Reviewing a nanobody against a bacterial heavy metal-binding domain protein

The target is a heavy metal-binding domain-containing protein from Pseudomonadota, and the sequence used here may be one domain of it. The binder is a nanobody, a single antibody domain that reaches its target mainly through three loops, CDR1, CDR2 and CDR3. Residues are numbered sequentially along each chain as shown.

Target sequence: MNIITADTLPNNMRIKEIHGIIETTYPIEISKKGFIRGLVERNKNEHQEAYDNFVNSAKELGNGNTIYGVKISTAIGSFSNGTYLYITYYGTIATTEIIE

Starting nanobody: QVQLVESGGGSVQAGGSLRLSCAASGYTNDNVTFGWFRQAPGKEREGVAALYKRLGITYYADSVKGRFTVSLDNAKNTVYLQMNSLKPEDTALYYCAASHTFLPEDRVFSKYAYWGQGTQVTVSA

Here is the predicted structure of the unmutated complex.
Amino acid sequence: MNIITADTLPNNMRIKEIHGIIETTYPIEISKKGFIRGLVERNKNEHQEAYDNFVNSAKELGNGNTIYGVKISTAIGSFSNGTYLYITYYGTIATTEIIE
Amino acid sequence: QVQLVESGGGSVQAGGSLRLSCAASGYTNDNVTFGWFRQAPGKEREGVAALYKRLGITYYADSVKGRFTVSLDNAKNTVYLQMNSLKPEDTALYYCAASHTFLPEDRVFSKYAYWGQGTQVTVSA
């Protein structure tokens, strides 16, 4: 699986087929309502988990070999059970080939 | 490939209860949101309830709060919608949906990538 942040492919690749947008949001708990435990006990692997989830979700779709134009966005959100940092990965999933 | 199969629909008198089931397969990770949607004749499809698997976060439409409960049996990989105190306006085709993401906007059906075929619920007066 090729993961590329650029909006266009390298010169030695071309798009064979575009399969659409893939987008995953992975919430990281930073506090429960009325309690800020997440700042002290935070899992240091959480950013890697968000990335791995994005890549694995693309692999589960099984329709492409490349995600290009990859972007990362973060936001803070609140629910009745706590406050969360959302990590969103998104990009275009496609089948690409090498130009010889 | 994610596959969703609904069951448990039927006819019931007002005030009654039904439990819908959605058997999910093809998921291998916890970053998945399950949604229940419904569509009545002549109306747009609307979000009813949602459950985010990894953190157990749930959402409900205002029209069903206190009456409906969404839950997940991890061992069976099955999402349930327990519908209590049913009303004639709950009559609709109910759909199970899923996506490989957290969805803070639980009622936007275009955000769901996978859909079941639907199961009919009919509530008579």

Every structure and every outcome below is computed by a structure prediction model; nobody has measured binding in the laboratory.

The site on the target combines two kinds of surface. One is a strand running from Glu23 to Ile28, with Phe79, Tyr84 and Tyr86 on neighboring strands and Asn81 in a loop; much of it is greasy or aromatic. The other is helical and more polar, with Glu46, Glu49, Asn53, Ser57, Glu60 and Leu61. In the starting model, the nanobody's CDR1 residue Asn31 hydrogen-bonds to the backbone of target Thr25 and touches Tyr26 and Asn53. From CDR2, Tyr52 and Leu55 lie against Pro27, Leu55 also reaches Tyr84, and Arg54 covers Tyr26 while hydrogen-bonding to the backbone of Pro27. From CDR3, His100 hydrogen-bonds to Glu60, Thr101 meets Thr24 and the backbone of Thr25, and Phe102 pairs backbone to backbone with Thr25 while its ring sits among Thr25, Pro27, Phe79 and Tyr86.

The first round tests Y52W + L55F + F102I, two mutations in CDR2 and one in CDR3. Predicted binding is reduced, and the starting design stays in place. Tyr52 and Leu55 both cover target Pro27, and Phe102 fills the greasy pocket around it. With all three changed, the model finds no reliable placement for the nanobody, so no new contacts can be read. Isoleucine is greasy but lacks an aromatic ring, which may suit the pocket less well, though the three mutations cannot be separated.

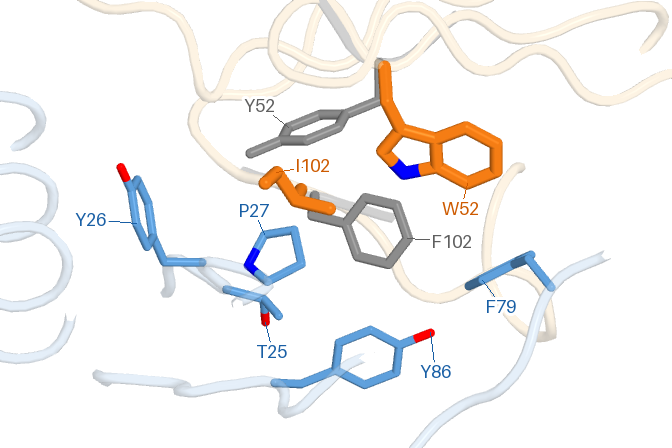
Y52W and F102I near target Thr25, Tyr26, Pro27, Phe79 and Tyr86, with the old side chains gray, the new ones orange, the target's residues blue, and the variant laid onto the earlier design's pose. These views use one predicted model apiece and draw its polar contacts as dashes; only those that persist from model to model count as bonds in the text.

Next comes Y52L + L55Y + I57V, all in CDR2. Predicted binding is reduced again, and nothing is carried forward. Tyr52 and Leu55 give up their known contacts with Pro27, and Leu55 its contact with Tyr84, without a dependable pose to show what replaces them. Ile57 has no steady contact to lose. Tyrosine is larger and more polar than the leucine it replaces at position 55, so a poorer fit there is a plausible inference, not an isolated cause.

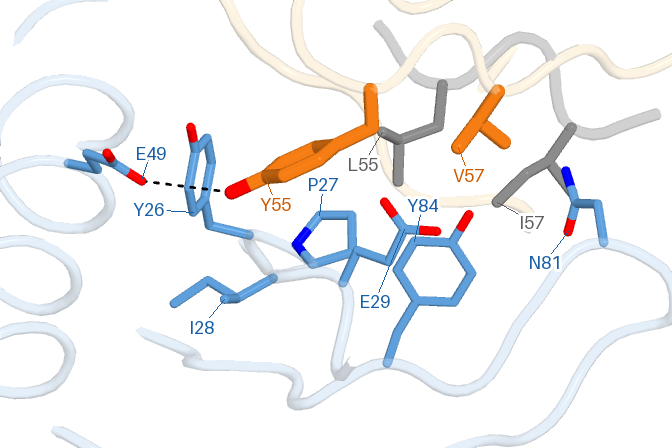
L55Y and I57V, drawn with target Tyr26, Pro27, Ile28, Glu29, Glu49, Asn81 and Tyr84.

The following round moves toward the edges of the interface with V32I + K111R + A113N, the first in CDR1 and the others in CDR3. Predicted binding is improved, and all three mutations enter the best design so far. Residue 32 has no steady target contact before or after, and residue 111 stays at the margin of target Glu23 as either lysine or arginine. The visible change is at position 113, where alanine touches nothing steadily but asparagine rests against Leu61. That added contact may help, but the round does not show which mutation matters.

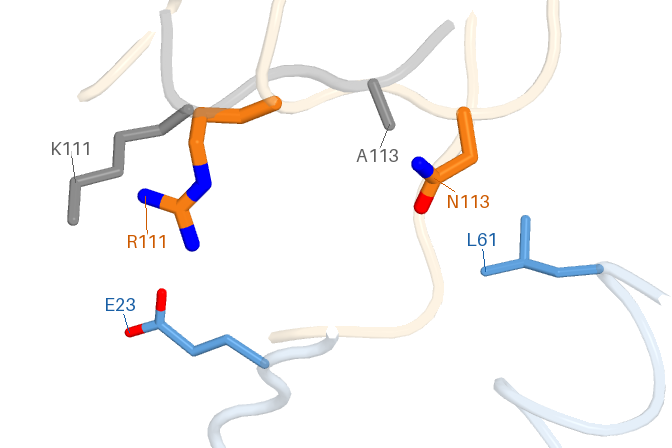
K111R and A113N beside target Glu23 and Leu61.

The new design is then tested with N29R + N31L + R54I. Predicted binding is greatly reduced, so the best design so far is kept. Before the change, Asn29 hydrogen-bonds to target Asn53, Asn31 bonds to both Asn53 and the backbone of Thr25, and Arg54 holds the backbone of Pro27 while covering Tyr26. Afterward the pose is unreliable. Leucine and isoleucine have no polar side-chain group with which to replace those hydrogen bonds, a likely part of the loss.

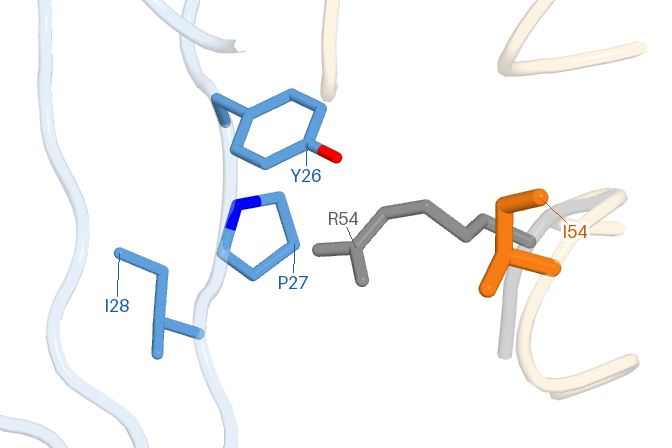
R54I near target Tyr26, Pro27 and Ile28, with the variant laid onto the earlier design's pose.

T28I + Y52R + R111K changes one residue in each CDR loop. Predicted binding is greatly reduced, and the mutations are dropped. Thr28 only grazes target Glu60 and Arg111 only grazes Glu23, whereas Tyr52 rests on Pro27. The variant has no trustworthy placement. Replacing an aromatic ring with a charged arginine beside a greasy proline may be unfavorable, but the contacts cannot assign the loss to that mutation.

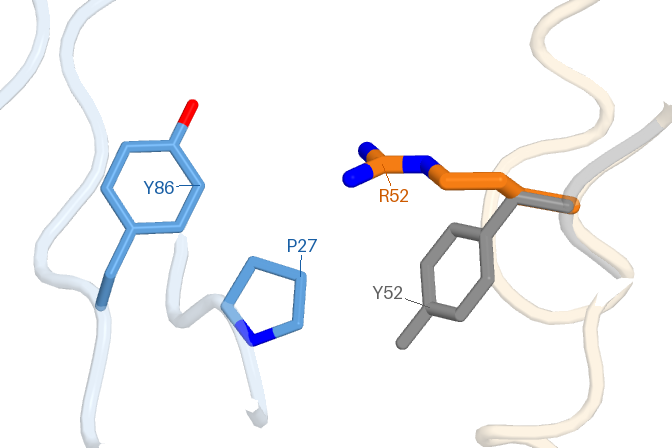
Y52R near target Pro27 and Tyr86, with the variant laid onto the earlier design's pose.

In the round with T28K + R54W + R111H, predicted binding is again greatly reduced and the best design so far is unchanged. Residues 28 and 111 begin with only marginal contacts, to Glu60 and Glu23. Arg54 has more to lose: its cover over Tyr26 and its hydrogen bond to the backbone of Pro27. Tryptophan is large and aromatic but lacks arginine's positive charge, so size alone may not replace what arginine provides. No dependable pose remains to test that idea.

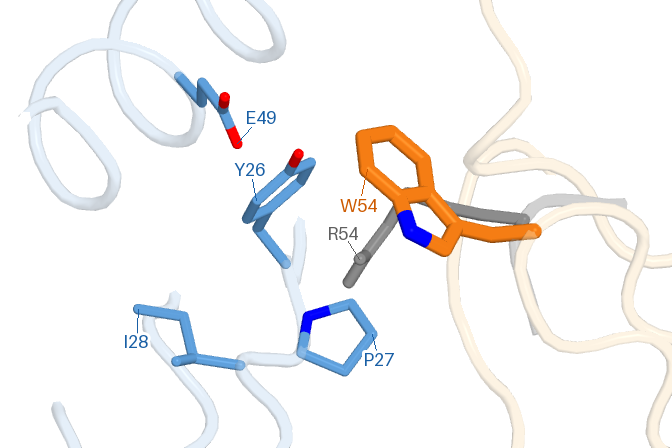
R54W with target Tyr26, Pro27, Ile28 and Glu49.

N29L + L55G + N113R spans CDR1, CDR2 and CDR3. Predicted binding is reduced, and none of it is retained. Asn29 starts with a hydrogen bond to Asn53, Leu55 covers Pro27 and Tyr84, and Asn113 rests against Leu61. Their replacements have no reliable pose. Glycine has no side chain to cover the greasy surface beneath position 55, which probably contributes, although the other two mutations may also matter.

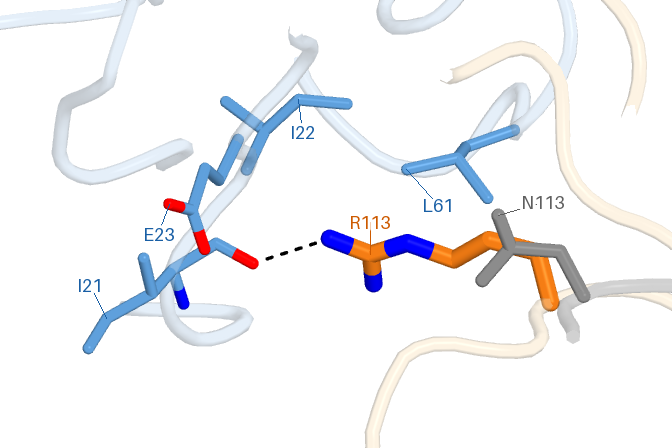
N113R near target Ile21, Ile22, Glu23 and Leu61.

The next combination is N31Q + H100E + F102L, one mutation in CDR1 and two in CDR3. Predicted binding is greatly reduced, and the earlier residues stay. Asn31 holds Asn53 and the backbone of Thr25, His100 touches Ser57 and hydrogen-bonds to Glu60, and Phe102 pairs with Thr25 while resting against Pro27 and Tyr86. The model gives no steady replacement contacts. Placing glutamate at position 100 puts a negative charge near negatively charged Glu60, a reasonable source of repulsion, but not a proven cause.

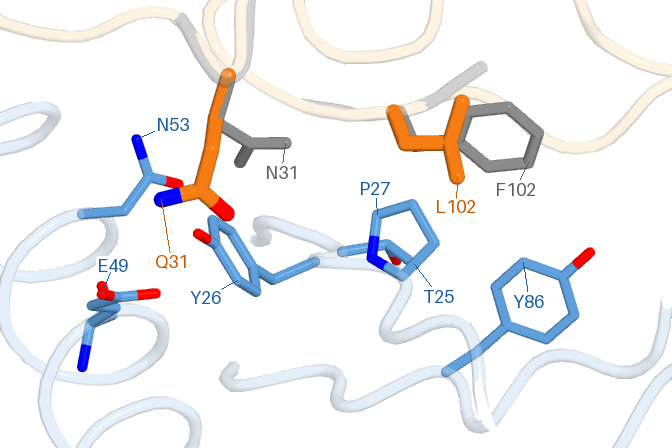
N31Q and F102L, drawn with target Thr25, Tyr26, Pro27, Glu49, Asn53 and Tyr86, with the variant laid onto the earlier design's pose.

N31V + Y52I + R54M makes the CDR1 and CDR2 surface greasier. Predicted binding is greatly reduced, leaving the best design so far intact. Asn31 and Arg54 both begin with hydrogen bonds to the target strand, while Tyr52 lies against Pro27. Valine and methionine cannot supply equivalent polar side-chain bonds, which may explain part of the result. The new placement is too uncertain to say more.

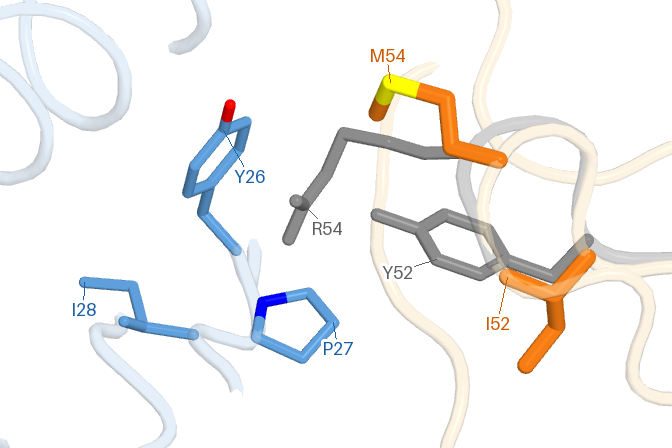
Y52I and R54M near target Tyr26, Pro27 and Ile28, with the variant laid onto the earlier design's pose.

Another round tries G26H + Y52W + R54V. Predicted binding is greatly reduced, and no mutation is carried forward. Gly26 in CDR1 has only a fleeting contact with Glu60, but Tyr52 covers Pro27 and Arg54 engages both Tyr26 and the Pro27 backbone. Once more, the variant lacks a reliable pose. Valine is shorter than arginine and uncharged, so it is unlikely to recover arginine's polar contact.

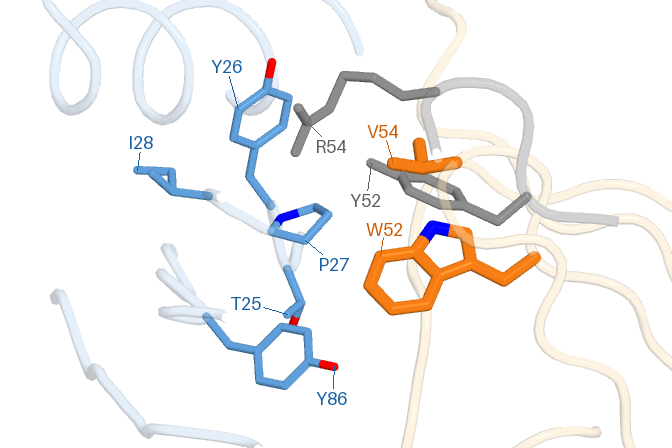
Y52W and R54V with target Thr25, Tyr26, Pro27, Ile28 and Tyr86.

Y52I + R54F + H100K changes two CDR2 residues and one in CDR3. Predicted binding is greatly reduced; the best design so far keeps Tyr52, Arg54 and His100. Those residues respectively cover Pro27, hold Tyr26 and the Pro27 backbone, and meet Ser57 and Glu60. None has a dependable contact after mutation. Lysine's positive charge could in principle suit Glu60, so charge at position 100 does not explain this result; losing arginine's polar group at position 54 is one possible contributor.

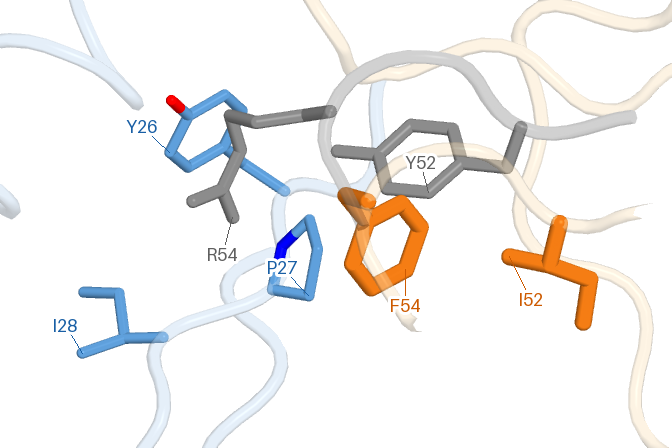
Y52I and R54F near target Tyr26, Pro27 and Ile28.

The round with G26R + N29S + R111Y leaves predicted binding essentially unchanged, and the previous design is retained. Arg26 loses the slight contact with Glu60, and Tyr111 loses the slight contact with Glu23. Ser29, however, keeps the hydrogen bond to Asn53. Serine is small and polar like asparagine, so it can plausibly fill the same role.

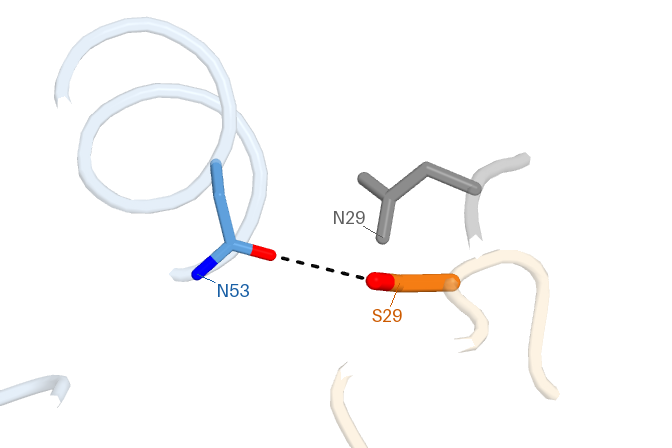
N29S beside target Asn53.

G26K + Y52W + L55R tests charge in CDR1 and both bulk and charge in CDR2. Predicted binding is greatly reduced, and the mutations are set aside. Gly26 contributes little contact, while Tyr52 and Leu55 cover Pro27 and Leu55 also touches Tyr84. No reliable pose shows where the new side chains settle. A charged arginine is a poor chemical match for the greasy surface under Leu55, though its share of the loss is unknown.

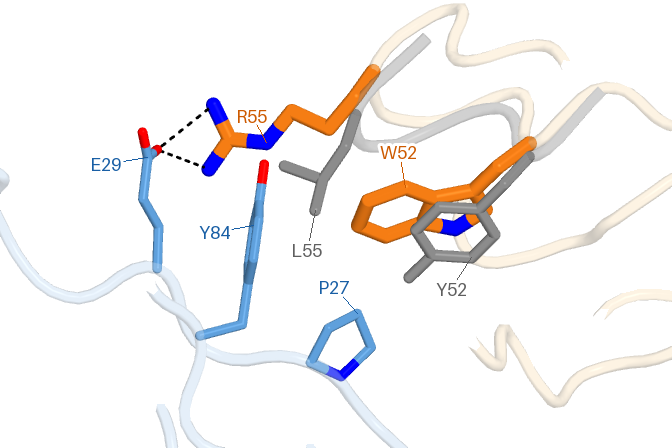
Y52W and L55R with target Pro27, Glu29 and Tyr84.

Now L55I + T101S + P104F combines two close substitutions with a larger change in CDR3. Predicted binding is improved, and all three become part of the best design so far. Ile55 preserves the contacts with Pro27 and Tyr84, and Ser101 preserves those with Thr24 and the backbone of Thr25. Phe104 is the clear newcomer, resting against Thr25 and Tyr86 where proline has no steady contact. Its aromatic ring plausibly suits Tyr86. Elsewhere, Tyr114 gains a hydrogen bond to Glu60 while Asn29 loses its bond to Asn53, so the gain cannot be credited to Phe104 alone.

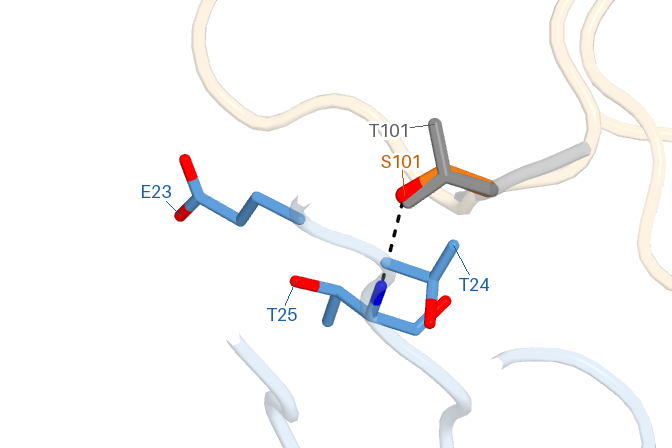
T101S near target Glu23, Thr24 and Thr25.

With those changes in place, G26K + Y52N + S99V is tried. Predicted binding is improved, and these mutations are carried forward too. Lys26 loses Gly26's slight contact with Glu60, Asn52 gives up the contact with Pro27, and residue 99 has no steady contact either way. Yet Arg54 gains a hydrogen bond to Tyr26 and now also lies against Pro27. The stronger role of Arg54 may outweigh the loss at position 52, but the contacts do not isolate the cause.

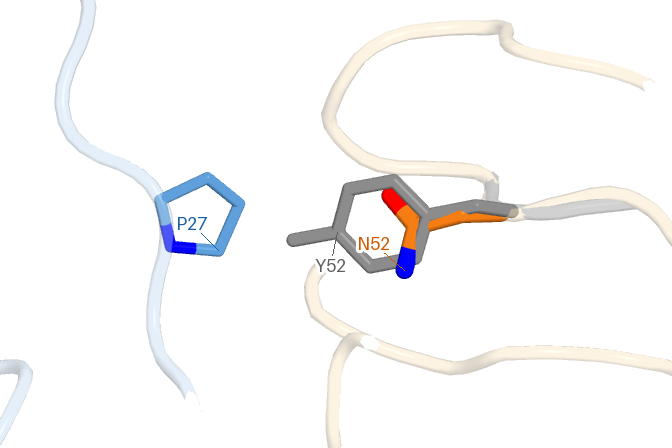
Y52N beside target Pro27.

R54G + I55T + R111H returns to the center of the interface. Predicted binding is greatly reduced, and the best design so far stands. Gly54 loses every steady contact arginine made with Tyr26 and Pro27. Thr55 keeps Pro27, Tyr84 and a backbone hydrogen bond to Asn81, but loses Phe79. His111 loses the salt bridge that Arg111 now forms with Glu23. The whole pose shifts, and His100 loses its backbone hydrogen bond to Asn53. Removing the long, charged side chain at position 54 is a likely contributor, alongside the other losses.

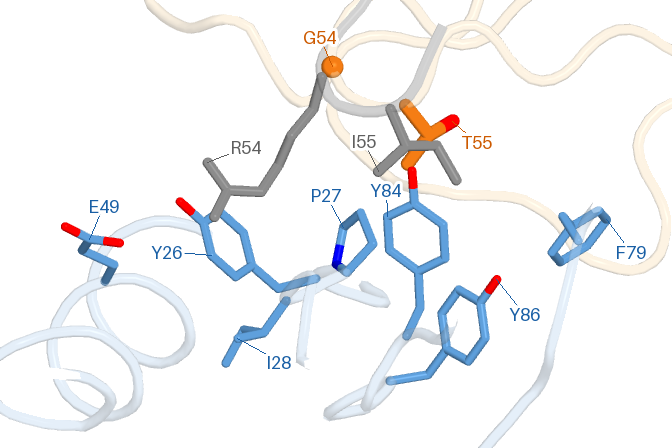
R54G and I55T with target Tyr26, Pro27, Ile28, Glu49, Phe79, Tyr84 and Tyr86.

D30T + D106P + S110T changes one CDR1 residue and two in CDR3. Predicted binding is improved, and the three mutations are accepted. Asp30 gives up a slight contact with Tyr26, while positions 106 and 110 have no steady target contact before or after. The gains appear elsewhere: Gln1 at the nanobody's start and Tyr114 in CDR3 both settle against Glu60. The contacts do not show how the mutations produce this change.

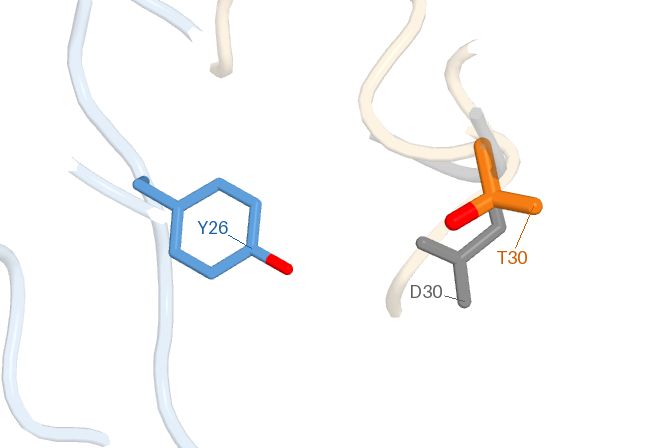
D30T near target Tyr26.

This last variant is the overall best, and its predicted binding is far better than that of the starting design.

Final nanobody: QVQLVESGGGSVQAGGSLRLSCAASKYTNTNITFGWFRQAPGKEREGVAALNKRIGITYYADSVKGRFTVSLDNAKNTVYLQMNSLKPEDTALYYCAAVHSFLFEPRVFTRYNYWGQGTQVTVSA

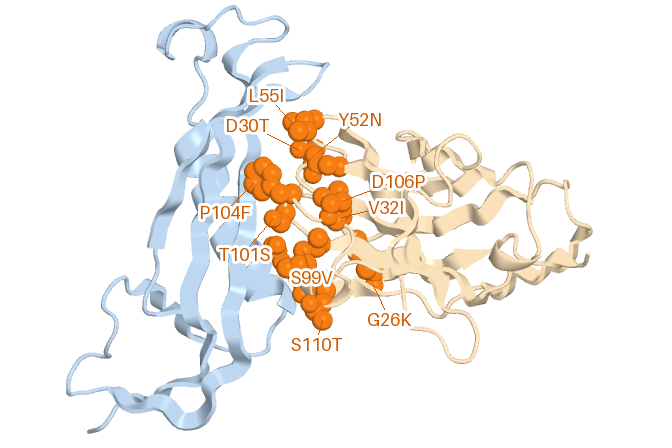
The whole final complex, with the target pale blue, the nanobody pale orange, and side chains that differ from the start shown as orange spheres.

For this target, the predictions favor a binder that joins the greasy strand surface to the polar helical edge. Keep Arg54: it reaches Tyr26 and Pro27, and every replacement tried there accompanies a large predicted loss, though always alongside other mutations. At position 55, favor a medium-sized greasy side chain such as leucine or isoleucine, and be wary of glycine, arginine, threonine or a larger aromatic. Keep Phe102 in its pocket, and consider Phe104 beside Thr25 and Tyr86.

Small polar side chains suit the strand's edge: Asn31 and Ser101 both bond to the backbone of Thr25, and threonine also works at position 101. Keep His100 near Asn53 and Glu60, since both charged replacements tried there come with large predicted losses. Around the rim, Asn113 can meet Leu61, while Gln1 and Tyr114 can engage Glu60. Position 52 need not cover Pro27, because asparagine is accepted there in an improved combination. Position 111 is less settled: arginine can pair with Glu23, but that salt bridge is not among the final design's main contacts. Above all, avoid trading the central polar contacts for grease alone, and test the grouped mutations singly before treating any one of them as the cause.